The target is peptidyl-tRNA hydrolase from Methanolobus.

Target sequence: MKDMWEYKQVIVIPEDVEMSPGKLGVQVAHASITPILKNLNRFDEIKEWFDDGKQQKKVVLKIKNRSKLLNFRDKATDEGYICEVIRDAGRTEVEPGTITALGFFPMKSEDIDKLTKKLSLFS

Starting nanobody, numbered sequentially along the chain: QVQLQESGGGLVEAGGSLRLSCLGSGLIFSRIADGWFRQAPGKEREFVASIVEALDLINYADSVKGRFTISRDNAKNTVYLQMSSLKPEDTAVYYCAGLYLDRGFVWGQGTQVTVSS

Predicted structure:
């Protein structure tokens, strides 16, 4: 019950992009911070997730491929969710501009769960 | 220890201008964004402006857009808020803030801006 009000950030990774553990870690980091930096006017919500003993809870989910990830992004933005698509610079394992992640702005768990309930944890 | 210190506040007549400064000190290498916020008596703190240099991204609250300009001087580790066309409703304590990856928001102590009609 209390966990449904806890702020968390969801990040979605397409399974059709192969990334080493290190590259994946960097892309998740980009997906985490980019929505924050683009939306600092929403500082109260950031504080509920990040300030004073808050743990910046993150959940990383998976989706079958980049095409489904973009369709999911379109659905999310149509429903008023704030999110950012992350594209790799192309310096290593993947081609330049490859979509590697979708990062959501942090929000109450009950609000993001409505959108993401059918997606599985990335493991 | 990261510390932020605002200056430049004061009393100004409506239509006037002020420039606020926010000087940072301490460990600042994890600072990823800068902002100005304000709090009027009896109201909640509200967003005024932000700058994210790495993204060339500047944002303003609707109530100040076109009148206020945020900027940063990296050499001086200082963030500015140039305020023009001031209105009585701009009266507030103005706070600068830095967003840090390792600790969240760090706030200054605030500087009073009072706009007389």
């Amino acid at each position: 019950m209390k966990d449904m009000w806890e702020y968390k950030q969801v990040i979605v990774i397409p399974e059709d992009v192969e990334m080493s553990p290190g590259k994946l870690g960097v892309q998740v980091a980009h997906a985490s911070i980019t929505p924050i930096l683009k939306n600092l006017n929403r500082f109260d919500e950031i504080k509920e997730w990040f300030d004073d003993g808050k743990q910046q809870k993150k959940v990383v989910l998976k989706i079958k491929n980049r095409s489904k990830l973009l369709n999911f992004r379109d659905k999310a933005t149509d429903e008023g969710y704030i999110c950012e698509v992350i594209r790799d610079a192309g310096r290593t394992e993947v081609e330049p501009g490859t979509i590697t992640a979708l990062g959501f702005f942090p929000m109450k768990s009950e609000d993001i769960d409505k959108l993401t309930k059918k997606l599985s944890l990335f493991s | 220890q990261v510390q932020l210190q605002e200056s430049g506040g004061g009393l100004v007549e409506a239509g006037g201008s002020l420039r606020l400064s926010c000087l940072g000190s301490g460990l600042i290498f994890s600072r990823i964004a800068d902002g100005w916020f304000r709090q009027a008596p009896g109201k909640e703190r509200e967003f005024v402006a932000s700058i994210v240099e790495a993204l060339d991204l500047i944002n303003y609250a609707d109530s100040v857009k076109g009148r206020f300009t945020i900027s940063r001087d990296n050499a001086k580790n200082t963030v500015y808020l140039q305020m023009s066309s001031l209105k009585p409703e701009d009266t507030a304590v103005y706070y600068c803030a830095g967003l840090y990856l390792d600790r969240g928001f760090v706030w200054g102590q605030g500087t009073q801006v009072t706009v007389s009609s």

All structures and effects described here are a model's predictions, unverified by measurement.

In trial 1, what do the CDR3 mutations p.Arg103Leu and p.Phe105Met do? Arg103 grazes the target's Phe50 and Asp51. Phe105 packs against target Phe43, Ile46 and Lys47, and its backbone hydrogen-bonds to Asp51.

Result: Predicted affinity falls sharply, and no reliable pose emerges. Flexible methionine may be a poor substitute for the flat ring, though losing the arginine could also matter.

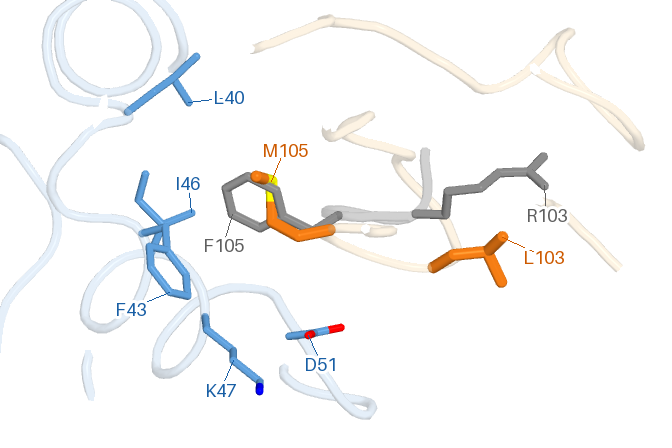
Mutations p.Phe105Met and p.Arg103Leu near target Phe43, Ile46, Lys47 and Asp51, with old side chains gray, new ones orange and target residues blue. Here and below, any dashes link polar atoms that lie close in one sampled model; a bond that most other predictions lack is treated as absent in the text.

What if trial 2 combines p.Arg103His and p.Phe105Asn with p.Val52Met? Val52, in CDR2, rests against the target's Leu37.

Result: This is a much poorer predicted binder, which the model cannot place with confidence. Polar asparagine plausibly suits the greasy patch around target Phe43 badly.

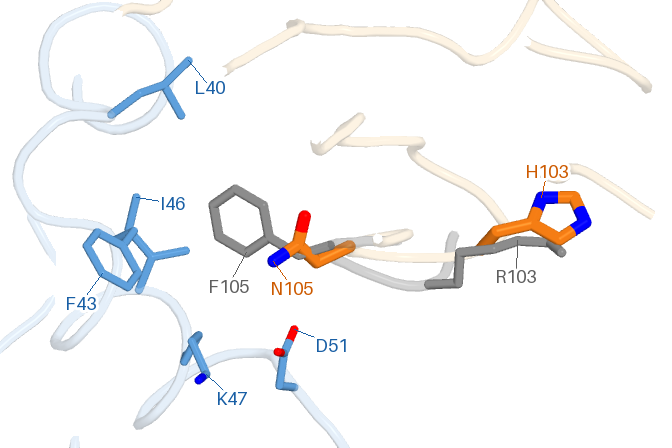
Mutations p.Phe105Asn and p.Arg103His, laid onto the earlier pose, near target Phe43, Ile46 and Asp51.

How does trial 3 fare with p.Leu55Phe, p.Leu57Gln and p.Phe105Tyr? The CDR2 leucines 55 and 57 lie against target Leu37 and Lys38 respectively, and Phe105 against target Phe43, Ile46 and Lys47.

Result: The set is predicted to be very harmful, leaving the pose uncertain. Tyrosine keeps the ring, but its hydroxyl or either CDR2 mutation could disturb the fit.

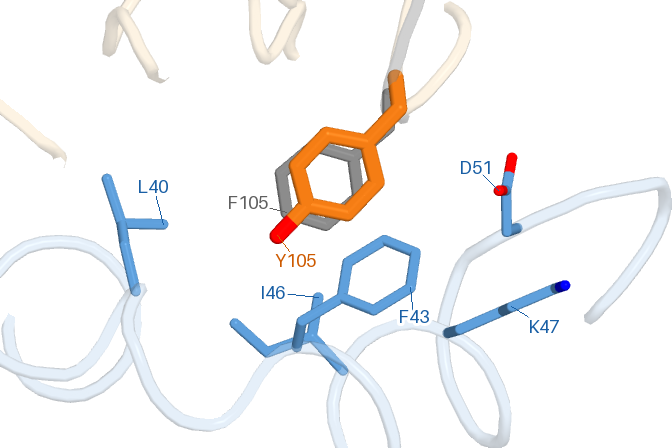
Mutation p.Phe105Tyr near target Leu40, Phe43, Ile46 and Lys47.

What follows in trial 4, pairing p.Leu55Phe with p.Gly104Val? Leu55 meets target Leu37, while Gly104 in CDR3 brushes target Phe50 and Asp51.

Result: Predicted affinity falls steeply, with no dependable pose. Both mutations add bulk, and valine may also forbid a backbone shape that glycine allows.

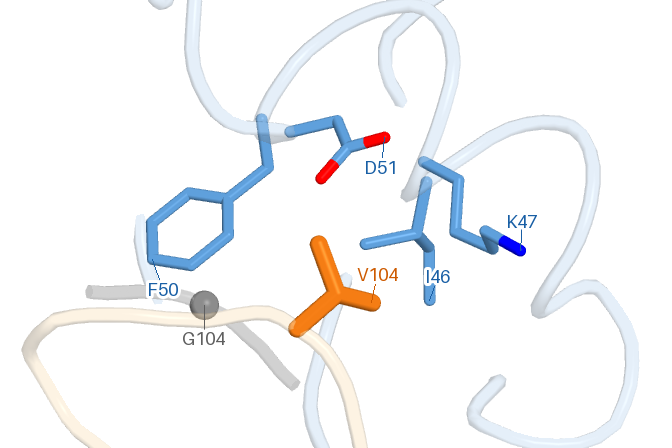
Mutation p.Gly104Val near target Lys47, Phe50 and Asp51.

What do p.Ile32Leu and p.Ala54Ser bring in trial 5? Ile32 in CDR1 packs against the target's helical Ile33 and Leu37; Ala54 in CDR2 has no stable contact.

Result: The variant is a better predicted binder and becomes the working design. Leu32 keeps only target Ile33, Ser54 grazes target Leu37, and the binder's Leu55 now also reaches target Lys38. CDR2 may sit more snugly on the helix, but neither mutation can be credited alone.

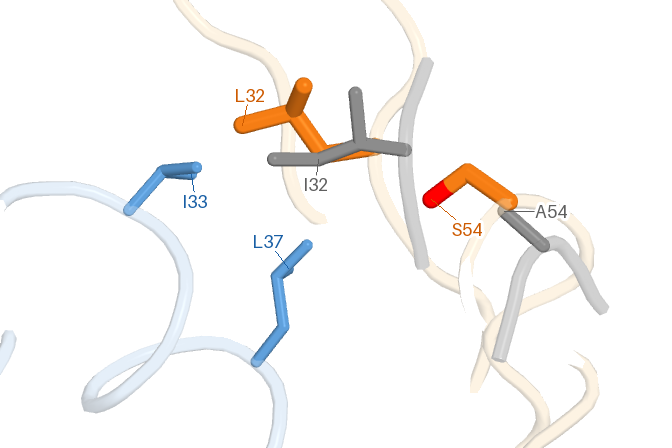
Mutations p.Ile32Leu and p.Ala54Ser near target Ile33 and Leu37.

In trial 6, what comes of p.Ser50Tyr, p.Tyr100Leu and p.Gly104Met? Ser50 in CDR2 sits against the target's loop residue Leu40, while Tyr100 lightly touches target Phe50 and Gly104 skims target Phe50 and Asp51.

Result: Together they are predicted to be very harmful, and no convincing complex forms. Large side chains replacing serine and glycine may crowd the interface.

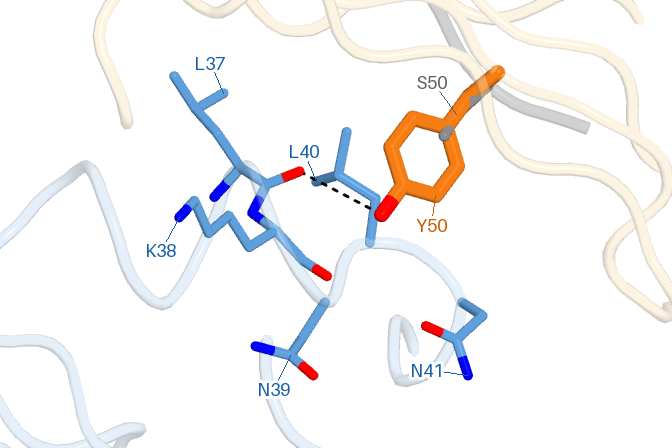
Mutation p.Ser50Tyr near target Lys38, Leu40 and Asn41.

Where does trial 7 lead, with p.Ser30Asp, p.Leu32Ile and p.Leu57Ala? Ser30 in CDR1 has no lasting contact, Leu32 meets target Ile33, and Leu57 meets target Lys38.

Result: Predicted affinity falls a long way, and the placement is unreliable. The starting design docks with Ile32, so the shortened residue 57 or the new charge at 30 seems likelier to be responsible.

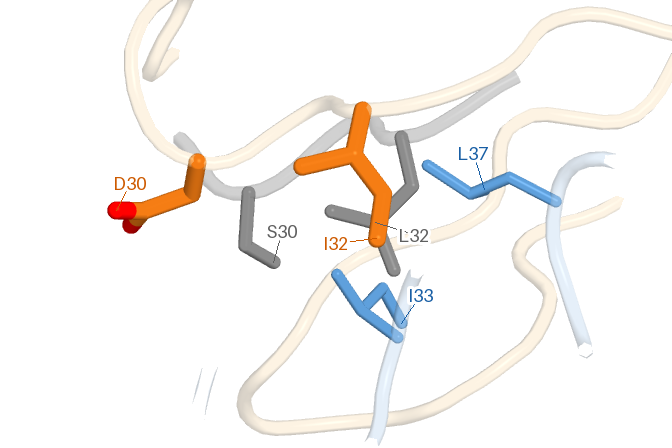
Mutations p.Leu32Ile and p.Ser30Asp near target Ile33 and Leu37.

What happens when trial 8 makes p.Ser50Val, p.Leu55Phe and p.Leu57Ile? Ser50 touches target Leu40, Leu55 spans target Leu37 and Lys38, and Leu57 shares that lysine.

Result: This is a far poorer predicted binder, without a trustworthy pose. Every variant with Phe55 so far has lost its pose, hinting that shape matters here as well as hydrophobicity.

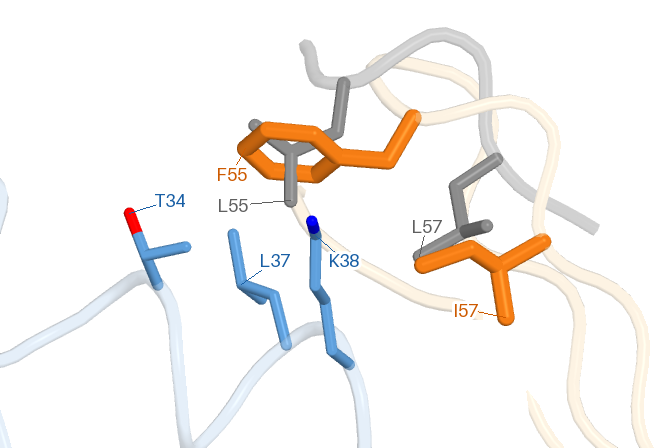
Mutations p.Leu55Phe and p.Leu57Ile near target Thr34, Leu37 and Lys38.

How do p.Ile28Thr, p.Leu99Tyr and p.Arg103Lys play out in trial 9? Ile28 in CDR1 has no steady partner, Leu99 in CDR3 packs against target Phe50, and Arg103 skims target Asp51 and Asp52.

Result: Predicted affinity rises, and all three mutations enter the working design. Tyr99 packs against target Ile36, Leu40 and Ile46, while Thr28 stays free and Lys103 grazes target Phe50. The binder's Leu32 gains target Leu37, and Phe105 gains target Leu40. A ring filling this hydrophobic hollow is the likeliest explanation, though it is not isolated.

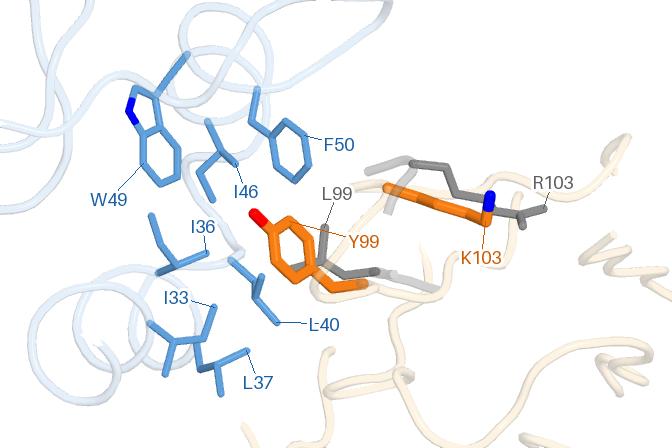
Mutations p.Leu99Tyr and p.Arg103Lys near target Ile36, Leu40, Ile46 and Phe50.

What does trial 10 show for p.Tyr99His, p.Asp102Ser and p.Phe105Leu? Tyr99 sits among target Ile36, Leu40 and Ile46, and Asp102 brushes target Phe50. Phe105 covers target Leu40, Phe43, Ile46 and Lys47.

Result: The combination is predicted to be severely harmful, with no secure pose. Smaller replacements for both rings, one of them polar, probably leave the hydrophobic surface poorly covered.

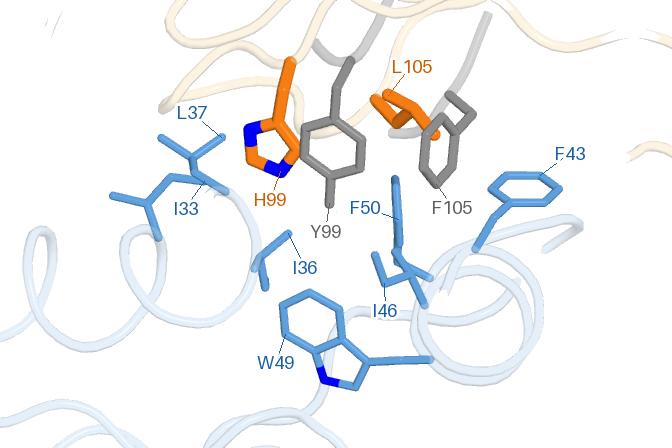
Mutations p.Tyr99His and p.Phe105Leu near target Ile36, Phe43, Ile46 and Phe50.

What is the effect of p.Phe29Ser and p.Tyr100Phe in trial 11? Phe29 in CDR1 makes no stable contact, and Tyr100 only grazes target Phe50.

Result: Predicted affinity falls sharply. Ser29 and Phe100 behave like their predecessors, but Phe105 loses target Lys47. The contacts hardly explain so large a fall; the old residues may support the binder's own loops.

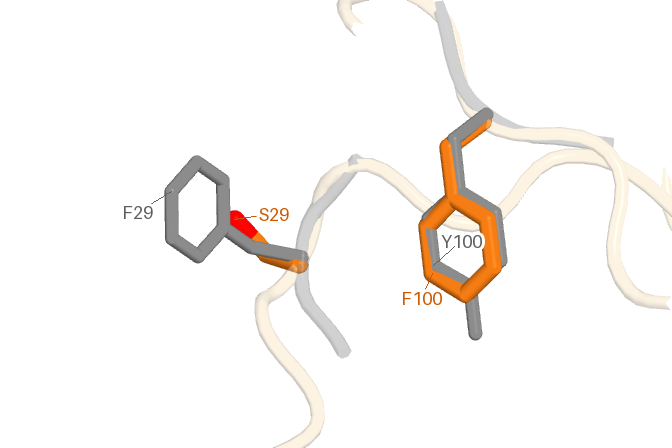
Mutations p.Tyr100Phe and p.Phe29Ser, with no target residue close enough to draw.

And p.Tyr99Met with p.Asp102Ile, in trial 12? Tyr99 contacts target Ile36, Leu40 and Ile46, and Asp102 lies at the edge of target Phe50.

Result: The variant is a much poorer predicted binder. Met99 reaches target Ile36, Leu40 and Phe50 but not Ile46, and Ile102 has no steady contact. Leu32 loses target Leu37, and Phe105 loses target Lys47. A flexible chain may brace the interface less well than a ring.

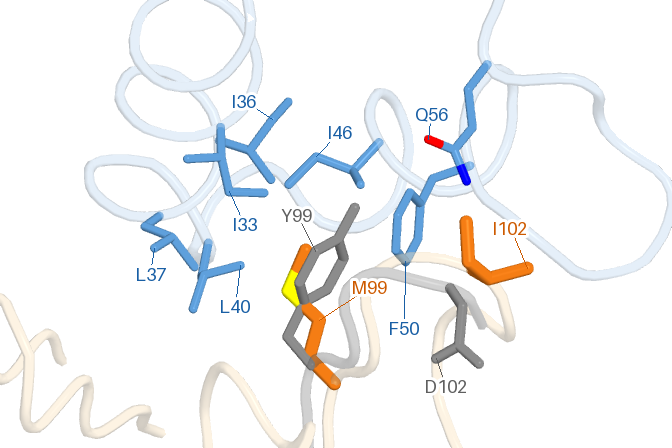
Mutations p.Tyr99Met and p.Asp102Ile near target Ile36, Leu40, Ile46 and Phe50.

In trial 13, what do p.Ser50Val and p.Asp102His change? Ser50 rests on target Leu40, and Asp102 skims target Phe50.

Result: The pair is predicted to be very harmful, and the model finds no firm placement. Losing either the serine hydroxyl or the aspartate charge could be the cause.

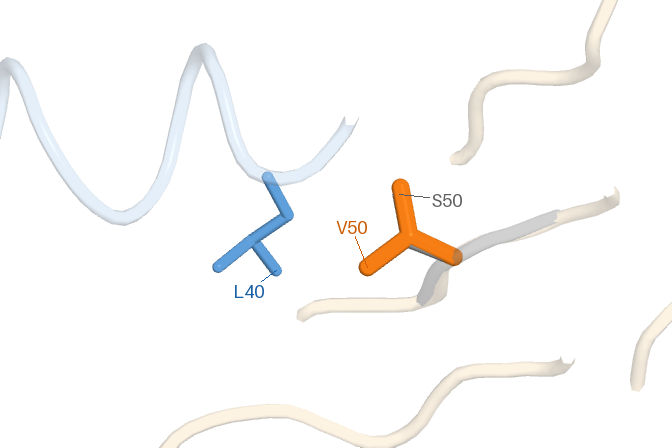
Mutation p.Ser50Val, laid onto the earlier pose, beside target Leu40.

What comes of trial 14, with p.Tyr99Phe, p.Leu101Ala and p.Lys103Arg? Tyr99 packs against target Ile36, Leu40 and Ile46. Leu101 brushes target Phe50 and Gln56, and Lys103 brushes the same phenylalanine.

Result: Predicted affinity rises, making this the working design. Phe99 keeps the tyrosine's partners and adds target Phe50. Ala101 retains the light contacts, and Arg103 grazes target Phe50 and Asp51. A ring without a hydroxyl probably suits this nonpolar hollow, although the other mutations may contribute.

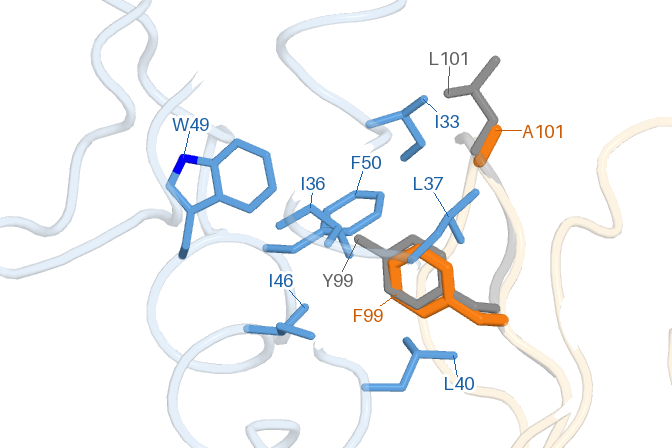
Mutations p.Tyr99Phe and p.Leu101Ala near target Ile36, Leu40, Ile46 and Phe50.

How does trial 15 turn out, with p.Phe29Ser, p.Phe99Tyr and p.Ala101Leu? Phe29 has no steady partner, Phe99 meets target Ile36, Leu40, Ile46 and Phe50, and Ala101 skims target Phe50 and Gln56.

Result: This is a poorer predicted binder. Tyr99 gives up target Phe50, while positions 29 and 101 show no change in contacts. That fits a preference for Phe99 without proving it.

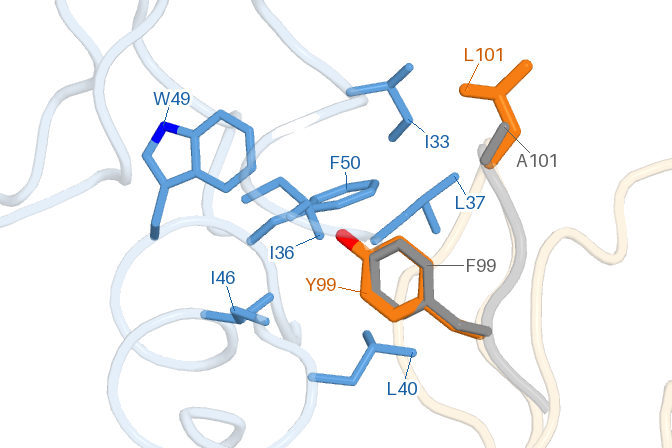
Mutations p.Phe99Tyr and p.Ala101Leu near target Ile36, Leu40, Ile46 and Phe50.

What if trial 16 joins p.Phe99Tyr and p.Ala101Leu to p.Tyr100Phe instead? Like Ala101, Tyr100 touches target Phe50 only lightly, whereas Phe99 packs against it.

Result: Predicted affinity falls steeply. Tyr99 again loses target Phe50, the light contacts persist, and the binder's framework Phe47 gains target Phe43. Comparison with trial 15 suggests that removing the Tyr100 hydroxyl costs more than replacing Phe29, for reasons the contacts do not reveal.

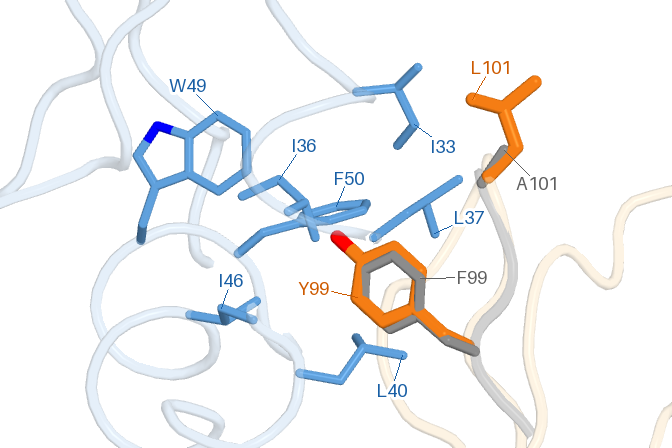
Mutations p.Phe99Tyr and p.Ala101Leu near target Ile36, Leu37, Ile46 and Phe50.

What do p.Ser50Thr, p.Asn59Thr and p.Asp102Gly do in trial 17? Ser50 meets target Leu40, Asn59 in CDR2 grazes target Lys38, and Asp102 grazes target Phe50.

Result: They are predicted to be harmful together. Thr50 and Gly102 keep those contacts, Thr59 has none, and Phe99 gains target Leu37. The binder's Phe47 loses target Leu40, perhaps because a larger residue 50 nudges that leucine away.

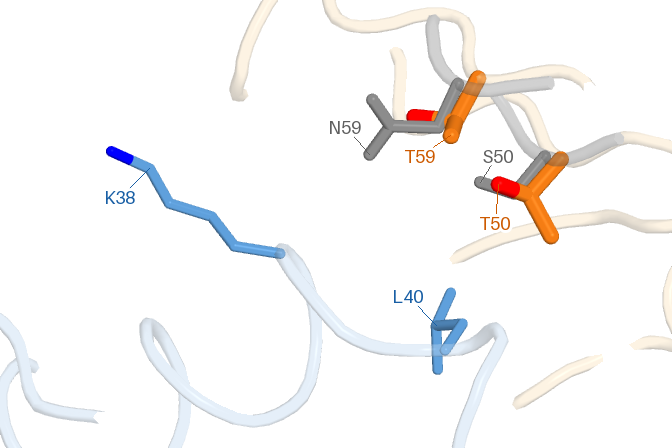
Mutations p.Ser50Thr and p.Asn59Thr near target Lys38 and Leu40.

In trial 18, what follows from p.Ser50Met, p.Leu55Glu and p.Asn59Gln? Ser50 touches target Leu40, Leu55 packs against target Leu37 and Lys38, and Asn59 just reaches that lysine.

Result: The variant is a far poorer predicted binder. Met50 holds target Leu40 and Gln59 packs against target Lys38, but Glu55 has no stable contact. The binder's Phe47 loses target Leu40, and Phe105 loses target Lys47. Glutamate apparently cannot replace leucine's packing, even near a positive charge.

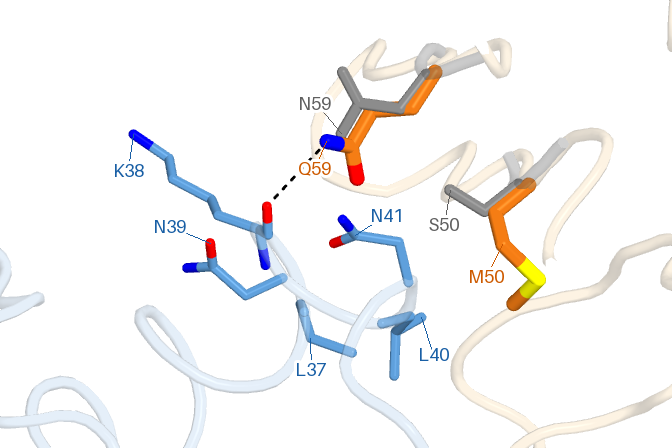
Mutations p.Asn59Gln and p.Ser50Met near target Leu37, Lys38 and Leu40.

What about p.Ser30Gly and p.Leu57Asp in trial 19? Ser30 has no lasting contact, and Leu57 lies along target Lys38.

Result: Predicted affinity falls. Gly30 stays free, Asp57 still packs against target Lys38, and Phe99 gains target Leu37, but Phe105 loses target Lys47. The lysine's carbon chain may favor a hydrophobic neighbor, or glycine may loosen CDR1.

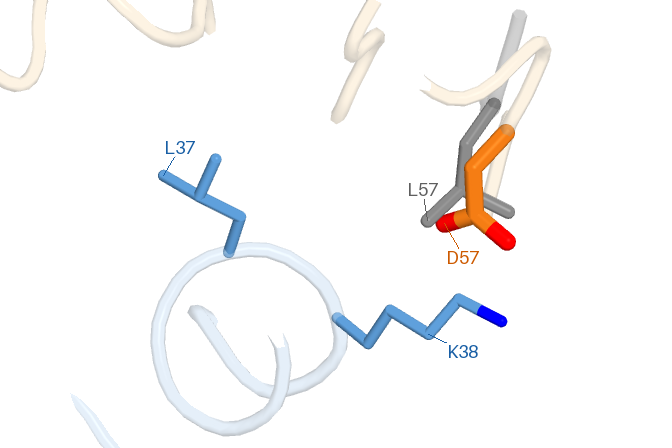
Mutation p.Leu57Asp near target Leu37 and Lys38.

The best design overall comes from trial 14 and carries p.Ile28Thr, p.Ile32Leu, p.Ala54Ser, p.Leu99Phe and p.Leu101Ala. It is a far better predicted binder than the start, with a moderately confident interface.

Final sequence: QVQLQESGGGLVEAGGSLRLSCLGSGLTFSRLADGWFRQAPGKEREFVASIVESLDLINYADSVKGRFTISRDNAKNTVYLQMSSLKPEDTAVYYCAGFYADRGFVWGQGTQVTVSS

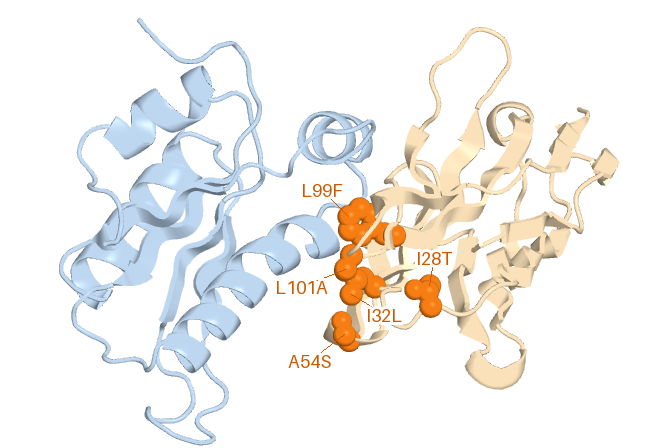
The final complex, with the target pale blue, the binder pale orange and side chains that differ from the start as orange spheres.

So what does this target want? The predictions favor hydrophobic packing on its helices and the loop between them. In CDR3, they favor phenylalanine at 99, against target Ile36, Leu40, Ile46 and Phe50, and at 105, against target Leu40, Phe43, Ile46 and Lys47. Aliphatic Leu32, Val52, Leu55 and Leu57 together cover target Ile33, Leu37 and Lys38, with a small serine at 50 beside target Leu40. The framework helps too: the binder's Phe37, Arg45 and Trp107 meet target Phe43, and its Phe47 meets target Leu40 and Asn41. Its Glu44 sits near the target's like-charged Asp44, a possible repulsion left untested.

The predictions argue against replacing Phe105, enlarging Ser50 or Gly104, putting a ring at 55, or putting acids at 55 or 57. They also favor keeping Tyr100 and Asp102 despite their slight contacts. Since every trial combines mutations, each preference remains an inference.